A tyrosine on a helix of the ribonuclease P protein component from Bacillota lay at the heart of this site, touched by all three CDR loops of the starting nanobody. Every structure and every effect on binding described here was computed, and none was measured.

The target sequence was: MEECILERLASKEDFRRVYAGGNLKYGRYVVVTALPVDEEIVRVGFSVGRKVGNAVTRNRIKRRMREIVRGVSPELAPGYHIVIGAKRSSAAASFADLRADLLKAMQGLRCLPRMMNGGENA

The starting nanobody was: EVQLVESGGGLVQPGGSLRLSCTASGMISGINYMGWYRQAPGNQRELAATINTVGNTIYADSVKGRFTISRDKNTVYLQMNSLKPEDTAVYYCHLLDFADGLDWDEYWGQGTQVTVSS

In silico complex, binder last:
């Protein structure tokens, strides 16, 4: 089986545990916090606060982030609880820019593998 | 609204030490990270060190062993030892407040120049 198991982080307590113990990367549009855990699955939660915009805007940004993560779910490293927070700047981001920013942060946290440099291992 | 009050910085010789401080005024609740990002001329702003409300610390590789971040409630301190010319930068106090975990806010200080030069 080639698929990574991707589940949702939803509870305030789960988010709190990630914030308390995880590592973080700060992007232009997002803040990603990842906590290594002793599980075979990946759990992802999204935090899009009222300061990002009205409910329509917040739902749109959350949907975009969810779609980006789903699109790379087969490549996610197992054993992470991840919270993805949207910055206010995300409301004006194009989908492509949001995607690039989010994936770079996840690669920096090693919860998403990166391509070898130079096509070999550099 | 939260305000960040920075102090410290200045000119120091290589091998010297400086101590930065930053106090957050206003209501801050829940888990938050306070610390410093720095920006040298011609470079992007990068994390130097940050610490959260329960003592979890994150350091950039370039400062590990030389910088020590510590925290007393809403005041954080950055002890910078064995300073090198490459540590020259504007150091910005940074607060990332996760509040209740479903909403979060970011605040930046106005910046403090640190110059390491003979």
């Amino acid at each position: 089986m080639e698929e990574c198991i991707l589940e949702r982080l939803a509870s305030k307590e789960d988010f709190r545990r990630v914030y308390a113990g995880g590592n973080l990367k700060y992007g232009r549009y997002v803040v990603v916090t990842a906590l290594p855990v002793d599980e075979e699955i990946v759990r992802v939660g999204f935090s899009v606060g009222r300061k990002v915009g009205n409910a329509v805007t917040r739902n749109r940004i959350k949907r975009r982030m969810r779609e980006i993560v789903r699109g790379v779910s087969p490549e996610l490293a197992p054993g992470y609880h991840i919270v993805i927070g949207a910055k206010r700047s995300s409301a004006a981001a194009s989908f492509a820019d949001l995607r690039a920013d989010l994936l770079k942060a996840m690669q920096g946290l090693r919860c998403l593998p990166r391509m070898m440099n130079g096509g070999e291992n550099a | 609204e939260v305000q960040l009050v920075e102090s410290g910085g200045g000119l120091v010789q290589p091998g010297g030490s400086l101590r930065l401080s930053c106090t957050a005024s206003g209501m801050i609740s829940g888990i938050n990270y306070m610390g410093w990002y720095r920006q040298a001329p011609g470079n992007q702003r990068e994390l130097a060190a940050t610490i959260n409300t329960v003592g979890n610390t994150i350091y950039a590789d370039s400062v590990k062993g030389r910088f020590t971040i510590s925290r007393d409630k809403n005041t954080v301190y950055l002890q910078m030892n064995s300073l090198k010319p490459e540590d020259t930068a504007v150091y910005y106090c940074h607060l990332l407040d996760f509040a209740d975990g479903l909403d979060w806010d970011e605040y930046w200080g106005q910046g403090t120049q640190v110059t390491v030069s003979s």

Residues are numbered sequentially along each chain, not by an antibody scheme. That tyrosine, the target's Tyr19, lay against binder Ile31 and Phe98. CDR1 and CDR2 followed the target from there to Leu24, while CDR3 reached its Lys12, Phe15 and neighbouring strands. Each mutant was built on the best design so far, called the reference, and ranked against it for predicted binding.

W104F, in CDR3, ranked better and became the reference. The phenylalanine covered the same target residues as the tryptophan, Val31, Gly85, Ala86 and Lys87, and binder His94 gained a hydrogen bond to target Tyr26. The smaller ring may have sat more comfortably on this strand surface of mostly short side chains.

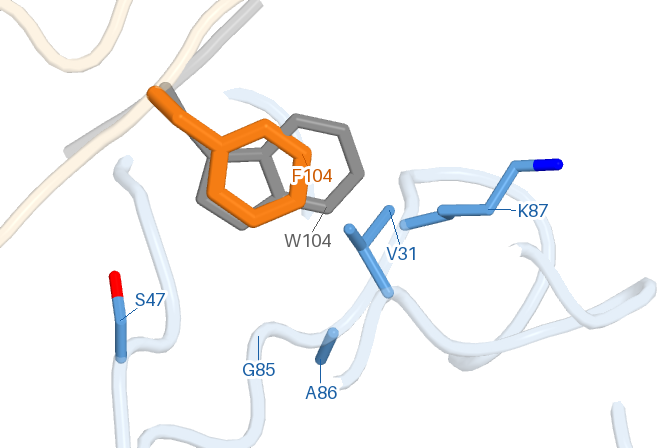
W104F beside target Val31, Gly85, Ala86 and Lys87, with the old side chain in gray, the new one in orange and the target's residues in blue. In every panel, a dashed line is a polar contact in that particular model; some don't hold up in repeat predictions, and the text doesn't count them.

The CDR3 pair L96S and L102N left the ranking about level and was not kept. Ser96 added a hydrogen bond to target Tyr26, and binder Glu106 formed a salt bridge with target Lys87. However, Asn102 gave up the leucine's packing on target Lys12 and Phe15, binder Gly101 lost its bond to Tyr19, and Phe104 left target Gly85 and Ala86. Gains and losses perhaps cancelled.

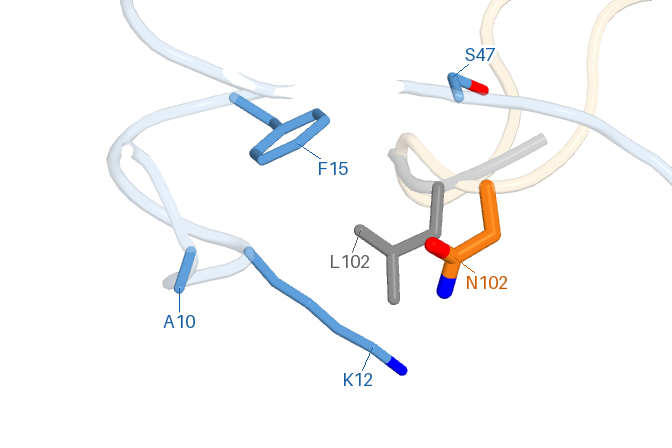
L102N near target Lys12, Phe15 and Ser47.

With N56R in CDR2, the design ranked worse. The asparagine had hydrogen-bonded to the backbone of target Ala20 and Gly22, whereas the arginine bonded to that of Gly21 and Gly22 and reached Asn23. These contacts did not explain the drop.

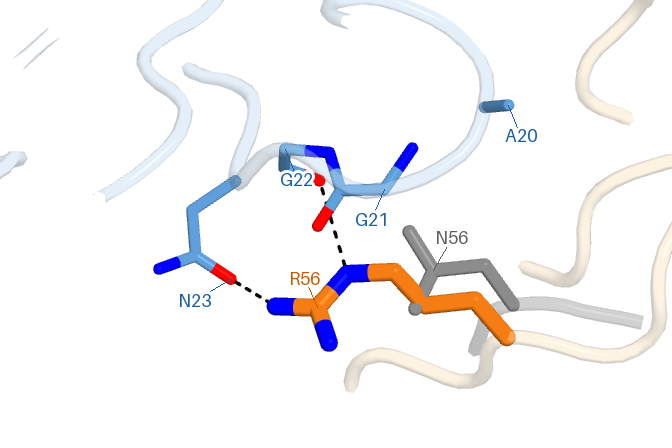
N56R beside target Ala20, Gly21, Gly22 and Asn23.

Combining Y33R in CDR1 with F98L and F104Y in CDR3 ranked far worse, and the binder could not be placed reliably. The mutations removed the rings lying on target Leu24 and Tyr19 and added a hydroxyl to the ring on target Val31. Any of them could have been responsible.

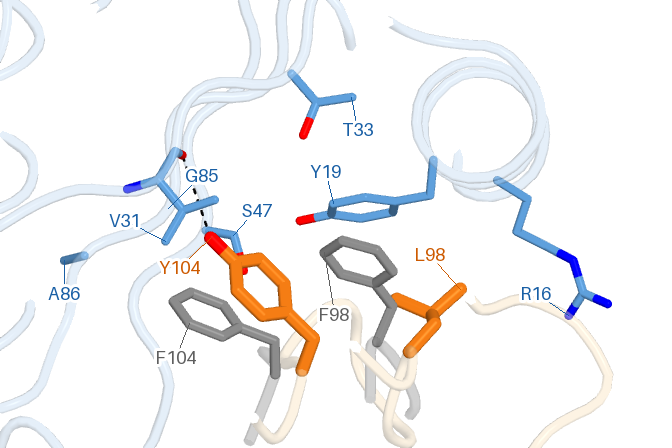
F104Y and F98L with target Tyr19, Val31, Thr33, Gly85 and Ala86.

Y33L, F98T and L102V together also ranked far worse, leaving the binding geometry uncertain. The original side chains had covered target Leu24, Tyr19, Lys12 and Phe15. Every replacement was smaller, so lost packing was a plausible cause.

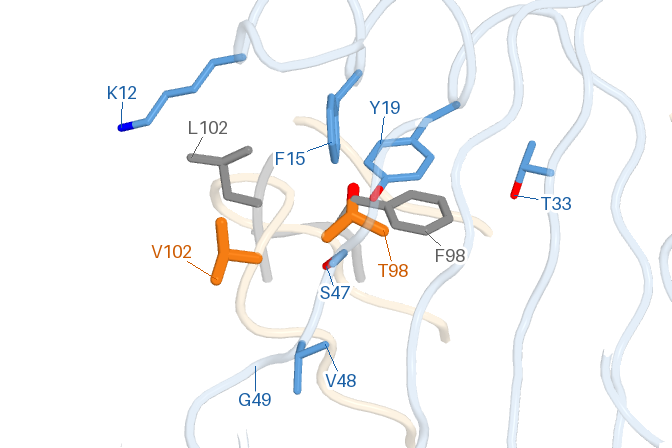
L102V and F98T, laid onto the reference's pose, near target Lys12, Phe15 and Tyr19.

The mutant carrying Y33F, G101A and E106D ranked better, and all three were carried forward. Phe33 stayed on target Leu24 but lacked the tyrosine's hydrogen bonds to the Tyr19 and Gly22 backbone. In CDR3, Ala101 kept the glycine's backbone bond to Tyr19 and added packing on target Lys12 and Phe15, while the shorter Asp106 gained a hydrogen bond to target Tyr26. Binder Ile31 and Trp108 also picked up target Arg16 and Tyr26, respectively. The additions apparently outweighed the lost bonds, though no single mutation could claim the credit.

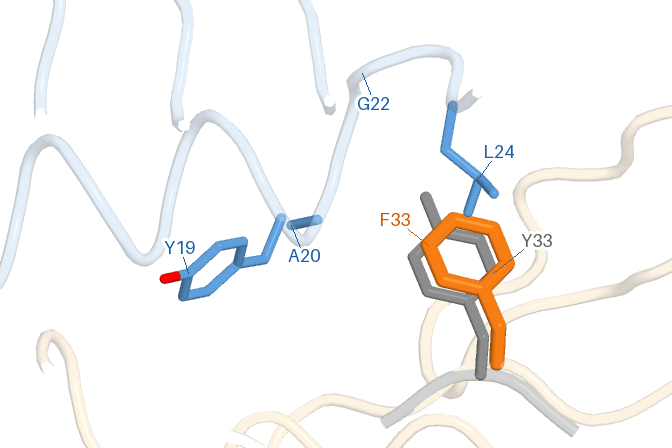
Y33F beside target Tyr19, Gly22 and Leu24.

I31V in CDR1, paired with T53S in CDR2, ranked worse. Ile31 had spanned Arg16, Tyr19 and Ala20 on the target helix, but valine, one carbon shorter, reached only Tyr19. Binder position 53 had no lasting contact either way, making the shortened side chain at 31 the likelier cause.

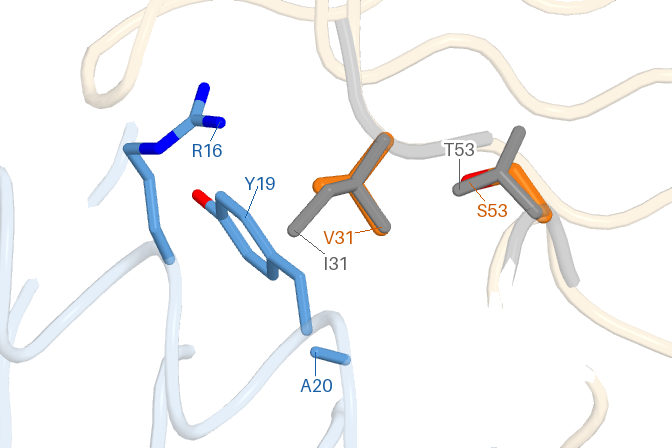
I31V and T53S with target Arg16, Tyr19 and Ala20.

Tried on the current reference, N56R again ranked worse. The arginine exchanged a bond to the target's Gly22 backbone for bonds to Gly21 and Asn23, and binder Trp108 lost touch with target Tyr26. Reaching further had not helped in this setting.

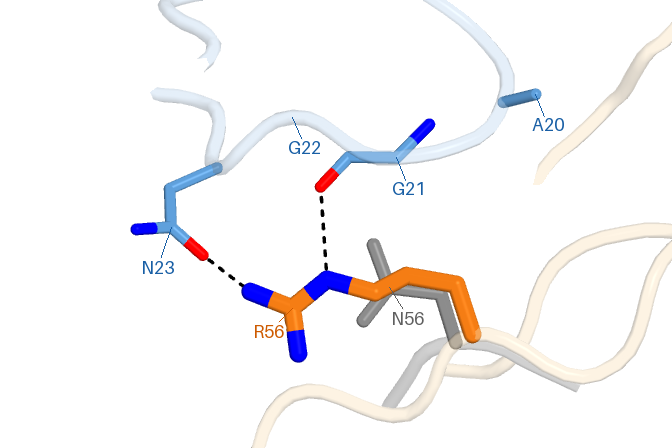
N56R near target Gly21, Gly22 and Asn23.

The CDR3 mutations F98L, D100E and D103Y ranked far worse, with no dependable model of the complex. Binder Asp100 had only grazed target Lys12, and Asp103 had bonded through its backbone to target Ser47. Losing the ring on Tyr19 was again a suspect, as was placing a bulky tyrosine at 103.

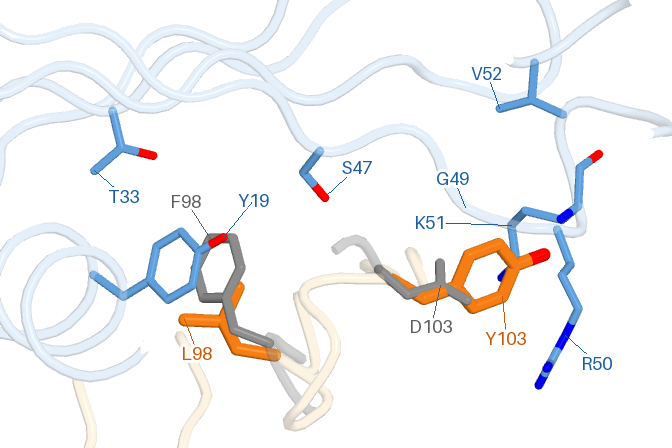
D103Y and F98L, laid onto the reference's pose, near target Tyr19, Ser47 and Gly49.

V54M in CDR2 made no real difference to the ranking and was set aside. Methionine rested on target Ala20 as valine had, its extra length finding no new partner.

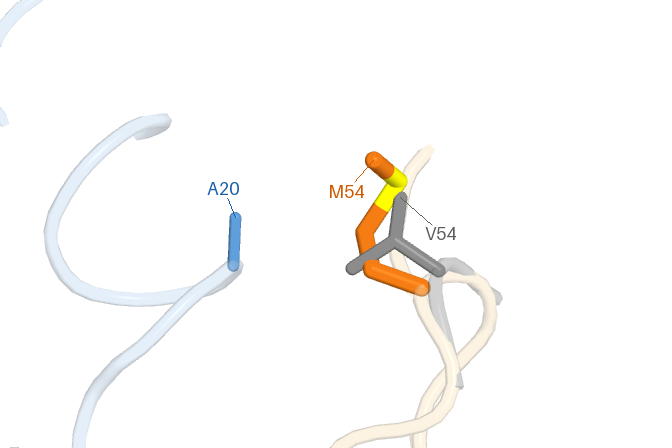
V54M beside target Ala20.

Together, A101G, F104W and D106E ranked far worse and gave no trustworthy pose. They undid the alanine's packing on target Lys12 and Phe15 and the aspartate's bond to Tyr26, and restored the larger ring. What remained was the starting nanobody with only Y33F, suggesting that Phe33 depended on the CDR3 changes.

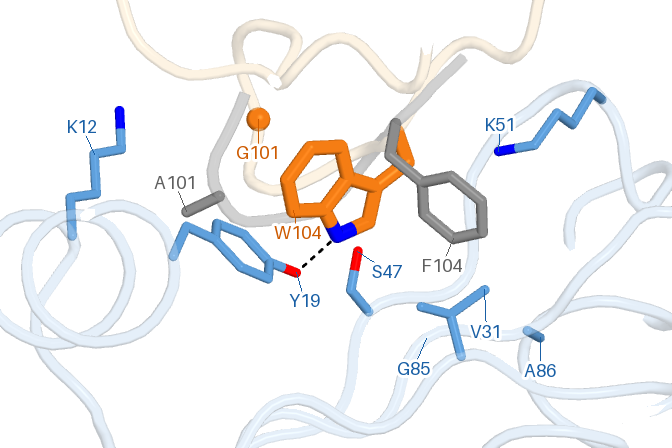
F104W and A101G with target Lys12, Tyr19, Val31, Gly85 and Ala86.

N56R combined with I58M in CDR2 ranked better, giving a new reference. Arg56 now retained the bond to the target's Gly22 backbone while adding Gly21 and Asn23. Met58 lay on target Asn23 and Leu24, as isoleucine had. Since N56R alone had ranked worse on the same reference, the methionine made the difference. Its flexible, unbranched chain may have accommodated the arginine, although it was never tested alone.

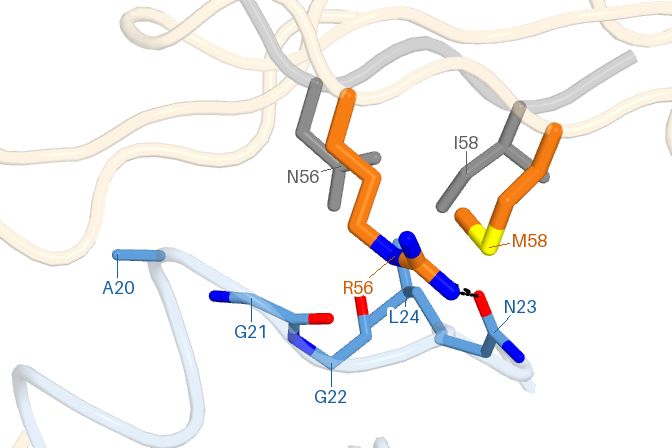
N56R and I58M along target Gly21, Gly22, Asn23 and Leu24.

On this background, V54M ranked better and was adopted. Its only target partner was still Ala20, so the contacts offered no explanation. The nearby changes at binder positions 56 and 58 may have let a previously neutral mutation fit better.

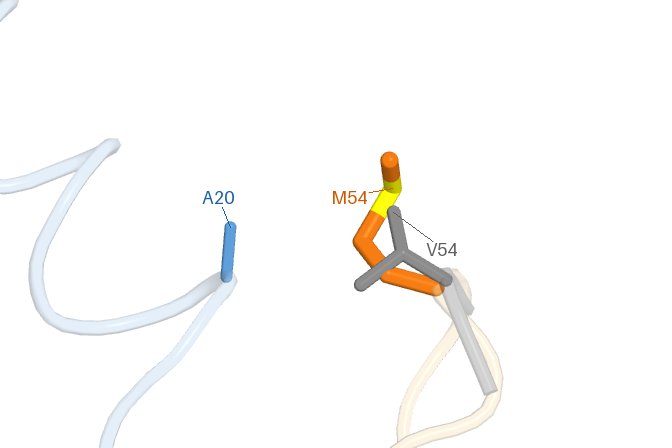
V54M next to target Ala20.

A far worse ranking followed F33N with R56H. Asn33 still touched target Leu24, but a small polar amide is a poor substitute for a ring against leucine. His56 merely brushed target Ala20 and Gly21, losing the arginine's hydrogen bonds. Both losses may have contributed.

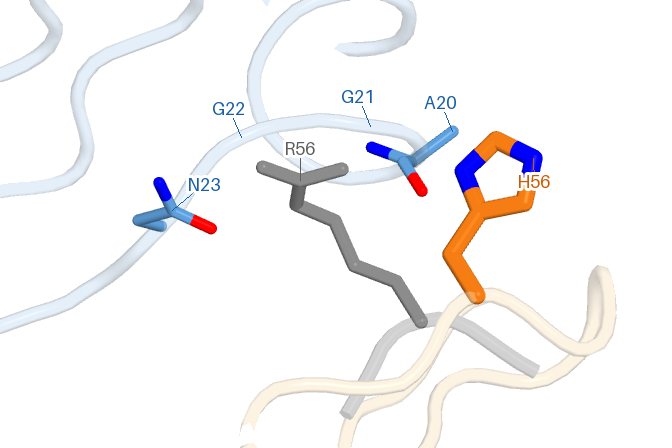
R56H near target Ala20, Gly21, Gly22 and Asn23.

F33Y with F98Y ranked far worse. Tyr33 regained its bonds to the target's Tyr19 and Gly22 backbone, and Tyr98 stayed on Tyr19 while bonding to target Thr33, but binder Asn52 lost its bond to the Tyr19 backbone. Earlier references had tolerated Tyr33, so suspicion fell more on position 98, where burying a hydroxyl may have cost more than its bond returned.

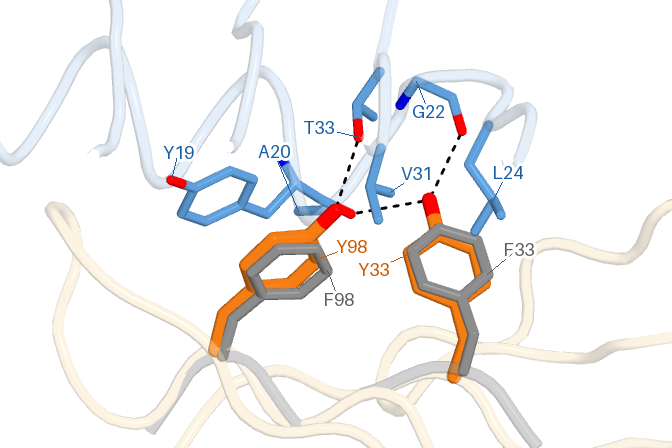
F33Y and F98Y with target Tyr19, Gly22, Leu24 and Thr33.

L102G and D105E, both in CDR3, ranked far worse. Gly102 bonded through its backbone to target Tyr19 and Ser47, but the leucine's packing on Lys12 and Phe15 was gone. Binder Ala101 also lost target Lys12 and Arg16, and Arg56 lost its bond to Gly22. Neither acid at 105 made steady contact, which pointed to the glycine and perhaps a looser loop.

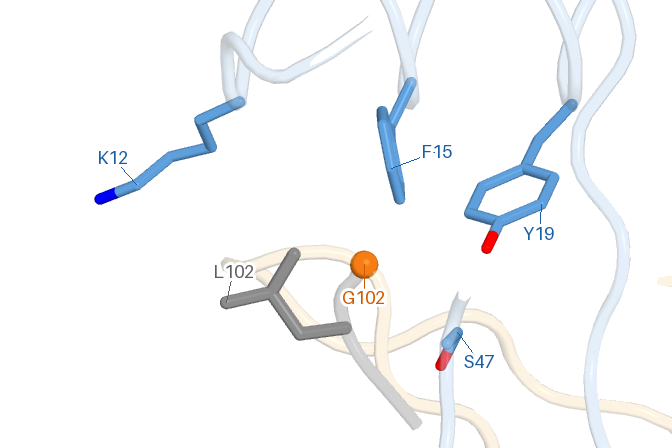
L102G near target Lys12, Phe15, Tyr19 and Ser47.

The best design overall carried Y33F, V54M, N56R, I58M, G101A, W104F and E106D. It ranked far better than the start, with a confidently predicted interface.

Its sequence was: EVQLVESGGGLVQPGGSLRLSCTASGMISGINFMGWYRQAPGNQRELAATINTMGRTMYADSVKGRFTISRDKNTVYLQMNSLKPEDTAVYYCHLLDFADALDFDDYWGQGTQVTVSS

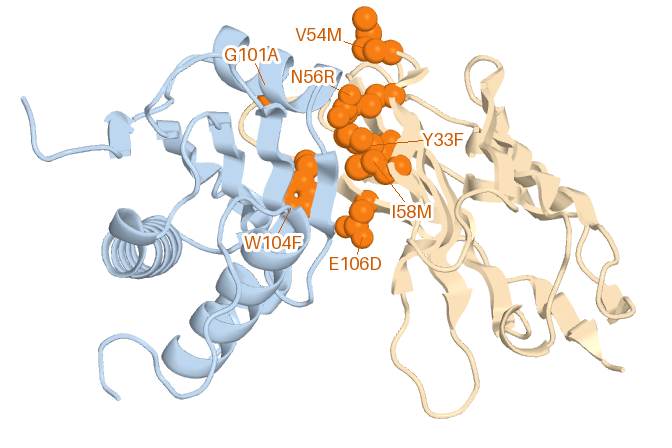
The whole final complex, with the target in pale blue, the binder in pale orange and the side chains that differ from the start as orange spheres.

For this target, the predictions favored nonpolar cover on the helix: binder Ile31 and Phe98 around Tyr19, Ala101 and Leu102 by Lys12, Phe15 and Arg16, and Met54 on Ala20. On the strands, they favored Phe104 over tryptophan against target Val31 and Ala86, and an aromatic at binder position 33 against Leu24. The preferred designs bonded Asn52 and Arg56 to the target backbone from Tyr19 to Gly22, and Asp106 to Tyr26, with the arginine paying off only alongside Met58.

The predictions argued against replacing Phe98 and against trimming binder positions 31, 33 or 102 to small side chains, although those mutations always came in combinations and Asn102 was tolerated alongside Ser96. They also discouraged adding hydrogen bonds at the expense of packing, or assuming that a CDR2 mutation would rank the same once its neighbours had changed.